Exploring a nanobody interface with a bacterial dUTPase

The target is deoxyuridine 5'-triphosphate nucleotidohydrolase (dUTPase) from Tissierellia: MKLKMVTEKFTPTYATEGSAGFDLYCNNEEPIVVKPNEVVKIPTGIKVSIPEGYFGAVYPRSSAGIKHRITLANTVGIIDSDYRGDIQIFFVNESDKEYTINNGDRLAQMIIQPYVRAEIEIVDSLDETKRGEGGIGSTGK

The starting binder is a nanobody: QLQLVESGGGLVQAGGSMRLSCAASRNIRGLTMGWHRQAPGKQRELVAKIFYSIPLYADSVKGRFTISRDNTKNTVYLQMNSLKVEDTAVYYCAAIDFEEMRRYWGQGTQVTVSS

In silico complex, binder last:
Amino acid sequence: MKLKMVTEKFTPTYATEGSAGFDLYCNNEEPIVVKPNEVVKIPTGIKVSIPEGYFGAVYPRSSAGIKHRITLANTVGIIDSDYRGDIQIFFVNESDKEYTINNGDRLAQMIIQPYVRAEIEIVDSLDETKRGEGGIGSTGK
Amino acid sequence: QLQLVESGGGLVQAGGSMRLSCAASRNIRGLTMGWHRQAPGKQRELVAKIFYSIPLYADSVKGRFTISRDNTKNTVYLQMNSLKVEDTAVYYCAAIDFEEMRRYWGQGTQVTVSS
């Protein structure tokens, strides 16, 4: 699959052949100091054309320093296949210390994932199952 | 502009269960809702958060705690199972509003897990 991409400055790459996602670069011209509990929006300077049947999932990069200081404010970013705007990363500082985001930092990654679009049928009731309305663990154990 | 009110805290035995609720003063659709906790002498830490239907959990609570939301009641829940003494803390409801780029906090509710 080819992912068409327009880049302003940084070109994302897969770090290794086994990487599930490509790294996103922070494209903030000046350093941004993120105070404790502060929420910021960081541009990446990229736009993508994700093929139909797929979406882009934005996750934090796994790092001891990153996981202790700054996380994604929206848990995971969802980039739909018809989105053509700049990919932006929403961070929140979960620590009690300032964190500085520098231009070119790699704090997030994108994974291109397939999905199934359901045809939704509205019904009056659902068929019965052993689980019913029980949820996790309701059918035994 | 957004008020968050926690309820459901109290005393519980180790191994027990407890459910926290957080009522919001306005529509929570599109907000990241979450629970943080602060034990005596510790920093406030993330426990769980949820954006739409996508949760994220701290490693220390995975498999034991479940966050959920009811947008029609503007309420977020934390179901806490298999409670341990180390879960004792003040639990705070939190929200992130992406239009304002701002985080809101509740006043907190005490959870005490006794052995």

The site combines target strand residues, including N37, V39, K41, F90 and V92, with loop residues A73 to V76 and E94. The nanobody meets it mainly through its binding loops, CDR1, CDR2 and CDR3. Numbering is sequential along each chain and follows no antibody scheme.

All structures and outcomes here come from computation, with nothing measured in the lab. Each design is built on and compared with the baseline, the best design so far.

What happens with R29E and L31N, at CDR1 positions that make no lasting contact with the target?

Result: The design matches the baseline in silico and is set aside. Neither new residue engages the target, which probably explains why even a charge reversal goes unnoticed.

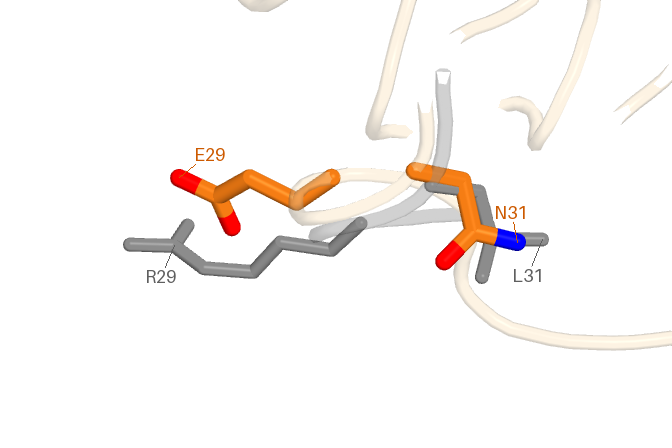
R29E and L31N, with old side chains gray and new ones orange; target residues, blue in other close-ups, are too distant to appear. The close-ups each come from a single predicted structure, whose polar contacts are dashed; the description keeps to bonds found in a majority of the models.

What about F51Y and D97S? In CDR2, F51 rests against target N74, while D97 in CDR3 has no steady partner.

Result: Performance is about level, so the baseline stands. Y51 touches target N74 and T75, and S97 stays uninvolved. The site appears to accept an added hydroxyl without rewarding it.

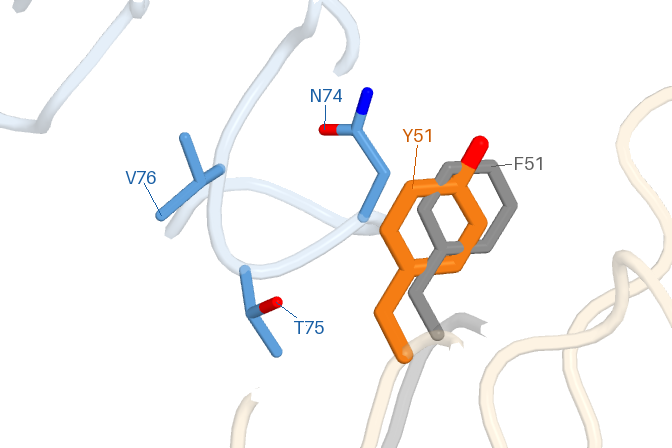
F51Y beside target N74, T75 and V76.

How do I50Q and I96L fare? Binder I50 only grazes target T75, whereas I96 sits against the nonpolar V39, A73 and V92.

Result: This design underperforms badly in silico and is dropped. It cannot be placed reliably on the target. Leucine's different branching may fit the patch poorly, or glutamine may unsettle CDR2, but the effects cannot be separated.

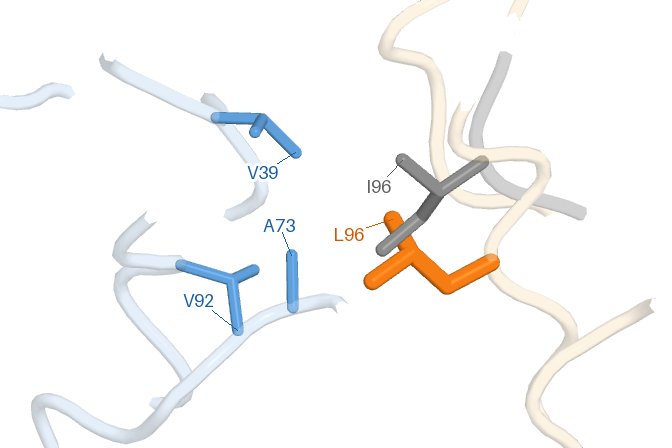
I96L with target V39, A73 and V92.

What does T32I do in CDR1, where threonine hydrogen bonds to the backbone of target A73?

Result: On its own, it makes the design underperform by a wide margin, with no dependable binding arrangement, so T32 stays. Isoleucine is larger and has no hydroxyl, suggesting that the hydrogen bond, the small size or both matter.

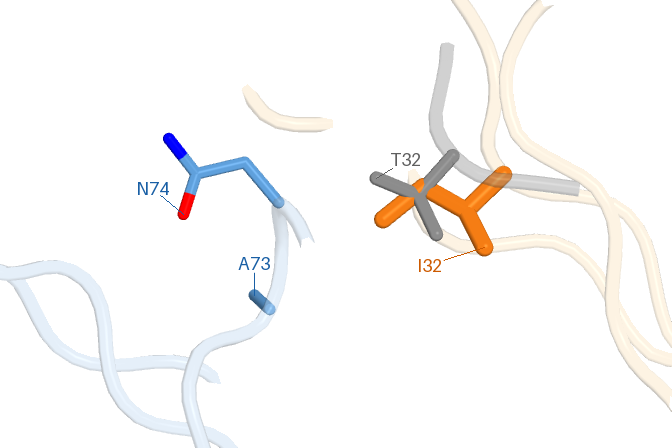
T32I next to target A73 and N74.

What if CDR2 takes I50L and F51H, changing the residues that brush target T75 and lean on N74?

Result: Little changes in silico, and neither is kept. L50 still skims T75, while H51 meets N74 and T75. A smaller, more polar ring seems an adequate substitute for phenylalanine.

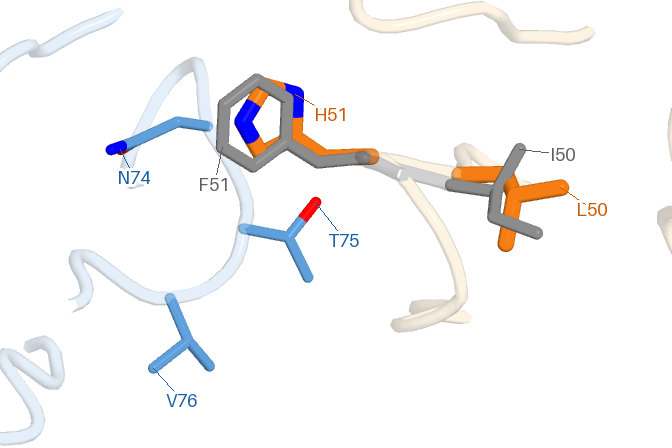
F51H and I50L near target N74, T75 and V76.

How does the interface respond to K49F and F51Q? Binder K49 hydrogen bonds to target T71 and the L72 backbone and lies against T75, while F51 touches N74.

Result: The pair underperforms severely and is discarded, yielding no trustworthy complex. Phenylalanine cannot supply lysine's hydrogen bonds, a plausible cause, though losing the ring at position 51 may also contribute.

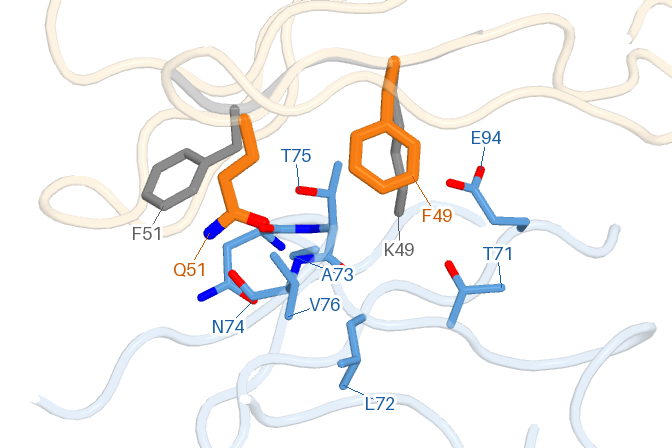
K49F and F51Q laid onto the baseline's pose, with target T71 to V76 and E94.

What comes of L31M and F51W? Binder L31 has no regular target contact, and F51 lies against target N74.

Result: The design outperforms the baseline in silico, and both substitutions carry forward. W51 keeps N74 and reaches target I78, while M31 remains unengaged. Tryptophan's broad ring, covering more surface than tyrosine or histidine, is the likelier contributor, although it is not tested alone.

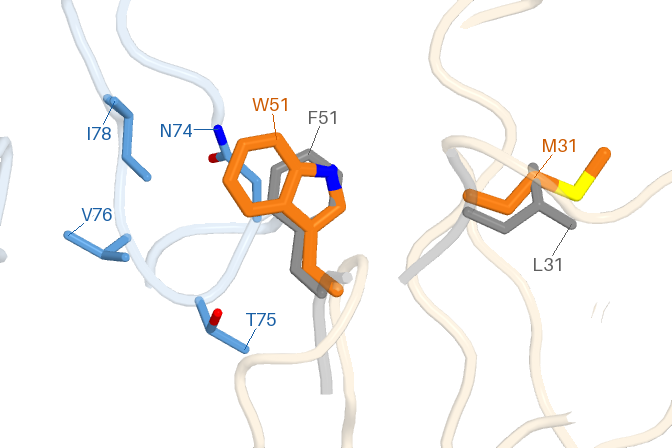
F51W and L31M with target N74, T75, V76 and I78.

What about L56M and M101L? L56 in CDR2 touches target T75, and M101 in CDR3 stretches across V39, V40, K41 and F90.

Result: It is roughly a tie, and the baseline is retained. M56 still meets T75, while L101 keeps only K41 and F90. Both positions seem to tolerate another nonpolar side chain of similar size.

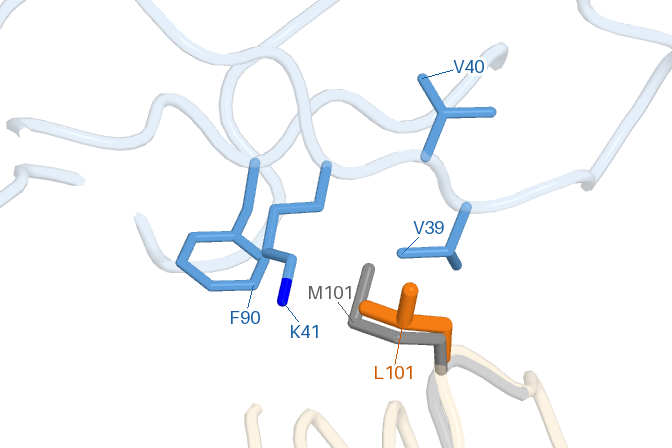
M101L against target V39, V40, K41 and F90.

What does R103I do in CDR3, where arginine hydrogen bonds to target N37 and forms a salt bridge with E94?

Result: This substitution outperforms in silico and sets a new baseline. I103 nestles against N37, and backbone hydrogen bonds now join binder I103 to target N37 and binder M101 to target V39. Target E94 finds new partners in binder R44 and K49, while binder Q43 leaves target D96 and binder I96 leaves V39. Isoleucine favors extended backbones, so it may help CDR3 pair with the target strand.

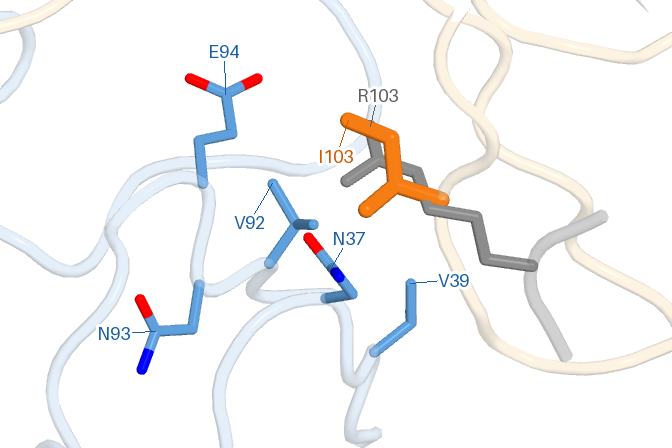
R103I among target N37, V39, V92 and E94.

How do Y52E and I103L compare? Binder Y52 has no stable contact, while I103 holds target N37 through packing and a backbone hydrogen bond.

Result: Together they outperform the baseline in silico, and both are adopted. L103 retains the N37 interactions and adds target V92 and E94, and binder M101 gains contact with target K41, although R44 and K49 lose their bonds to E94. Leucine may fill this surface better. E52 makes no steady contact, but an indirect contribution remains possible.

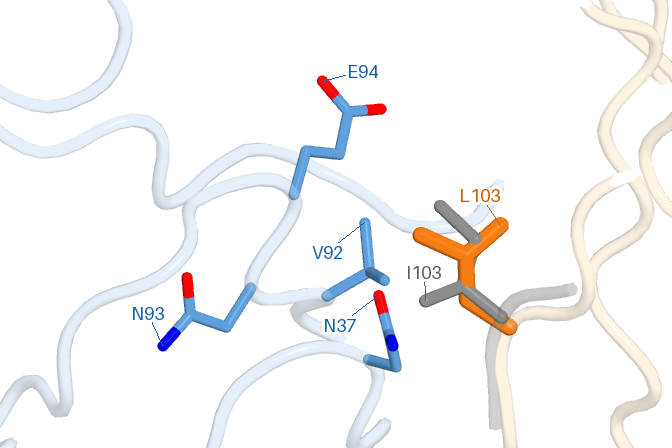
I103L with target N37, V92, N93 and E94.

What follows from L56D and F98D? Binder L56 covers target T75, and F98 fits against A73, N74 and F90.

Result: The design underperforms heavily and is rejected, with no reliable placement on the target. Short, charged aspartates probably sacrifice nonpolar packing and are costly to remove from water. Either substitution could be responsible.

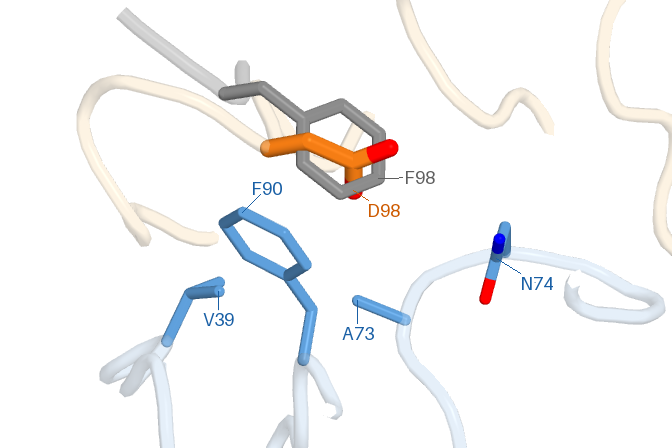
F98D laid onto the baseline's pose, beside target V39, A73, N74 and F90.

What happens with I54Y and R102L? Binder I54 touches target V76 and makes a backbone hydrogen bond to T75, while R102 only skirts N37 and V39.

Result: The baseline stays, as this pair greatly underperforms in silico and its position on the target is uncertain. Tyrosine may crowd the target loop, or arginine may matter more than its light contacts suggest.

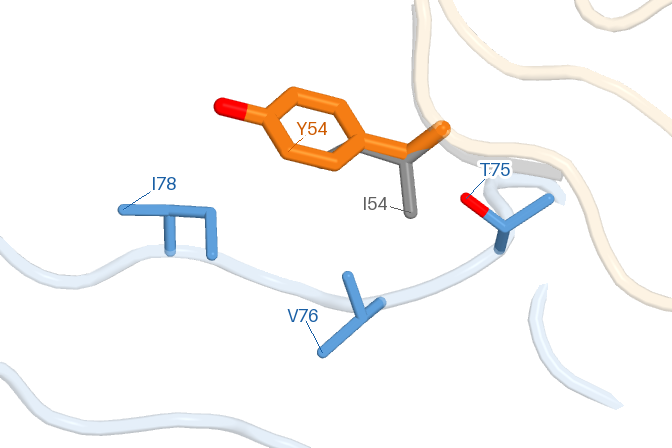
I54Y laid onto the baseline's pose, near target T75, V76 and I78.

How do P55Q and M101Y fare? Binder P55 brushes target T75, while M101 bonds to the V39 backbone and spans V39, V40, K41 and F90.

Result: They underperform by a large margin and are not kept. Y101 preserves the backbone bond and touches V39 and F90, but loses V40 and K41. Q55 remains peripheral, yet binder I54 and L56 lose their interactions with T75, even as I54 reaches target I78. The rigid ring may fit poorly, and removing proline may reshape CDR2.

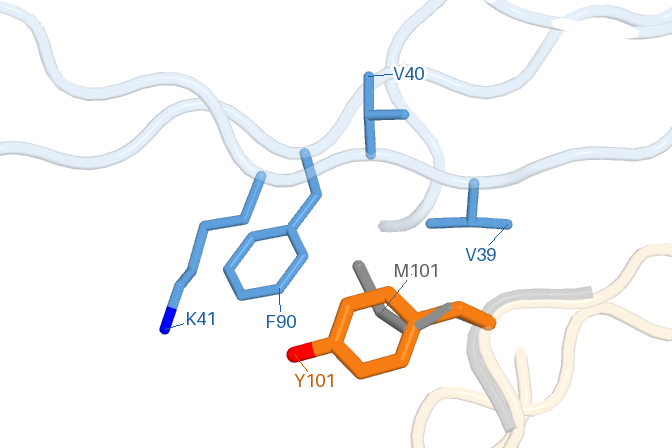
M101Y with target V39, V40, K41 and F90.

What about W51L and L103V? In the current baseline, W51 lies on target N74 and T75, and L103 contacts N37, V92 and E94.

Result: This design underperforms sharply in silico and is dropped. L51 keeps only N74, and V103 only N37, backbone bond included. Binder I54 loses target V76, while framework residues H36 and W105 pick up E94. The smaller side chains probably cover too little surface, though their separate costs are unknown.

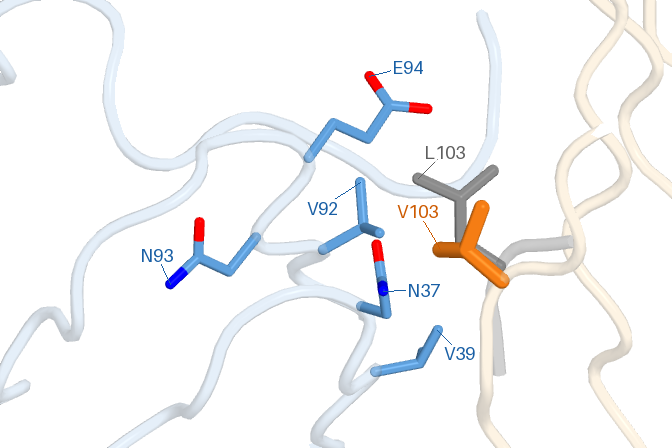
L103V among target N37, V39, V92 and E94.

What does R102F do alone, given that this arginine makes only glancing contact with target N37 and V39?

Result: The design strongly underperforms, with no convincing complex, so R102 remains. The contacts do not explain this. Since both designs with a hydrophobic residue here fare poorly, arginine may support the loop's shape or suit an exposed position.

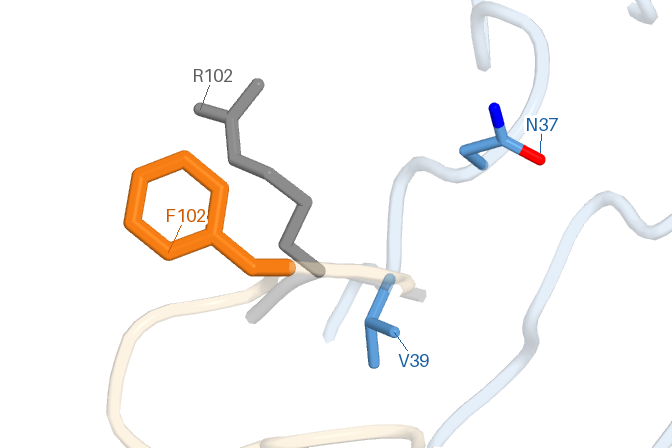
R102F laid onto the baseline's pose, with target N37 and V39.

The best design overall carries L31M, F51W, Y52E and R103L. It far outperforms the starting nanobody in silico, and its interface is predicted with confidence.

Its sequence is: QLQLVESGGGLVQAGGSMRLSCAASRNIRGMTMGWHRQAPGKQRELVAKIWESIPLYADSVKGRFTISRDNTKNTVYLQMNSLKVEDTAVYYCAAIDFEEMRLYWGQGTQVTVSS

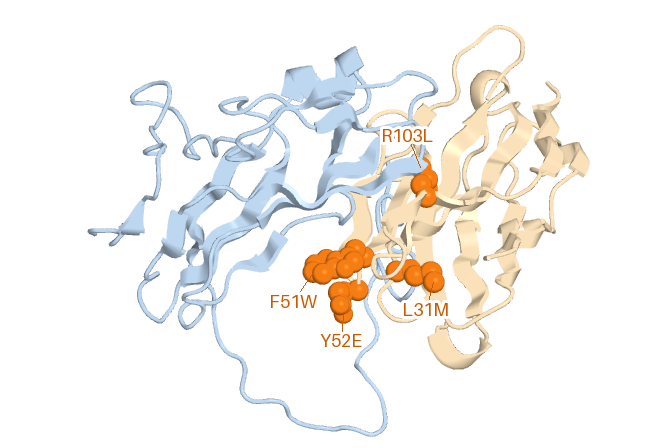
The final complex, with the target pale blue, the binder pale orange and side chains that differ from the start as orange spheres.

So what does this target want? Along its L72 to V76 stretch, the predictions favor hydrogen bond donors at binder T32 and K49, aimed at the target backbone. Nearby they favor a large aromatic at binder position 51 and medium nonpolar side chains at 54 and 56.

Against the target strands, they favor a hydrophobic CDR3 face: I96, F98, methionine or leucine at 101, and leucine at 103, with backbone pairing to target N37 and V39. At position 103, packing is preferred to the original salt bridge.

The predictions argue against isoleucine at binder position 32 and phenylalanine at 102. With less certainty, because the substitutions come in pairs, they also discourage aspartate at 56 or 98, tyrosine at 54 or 101, leucine or glutamine at 51, valine at 103, glutamine at 50, and replacing K49, P55 or I96.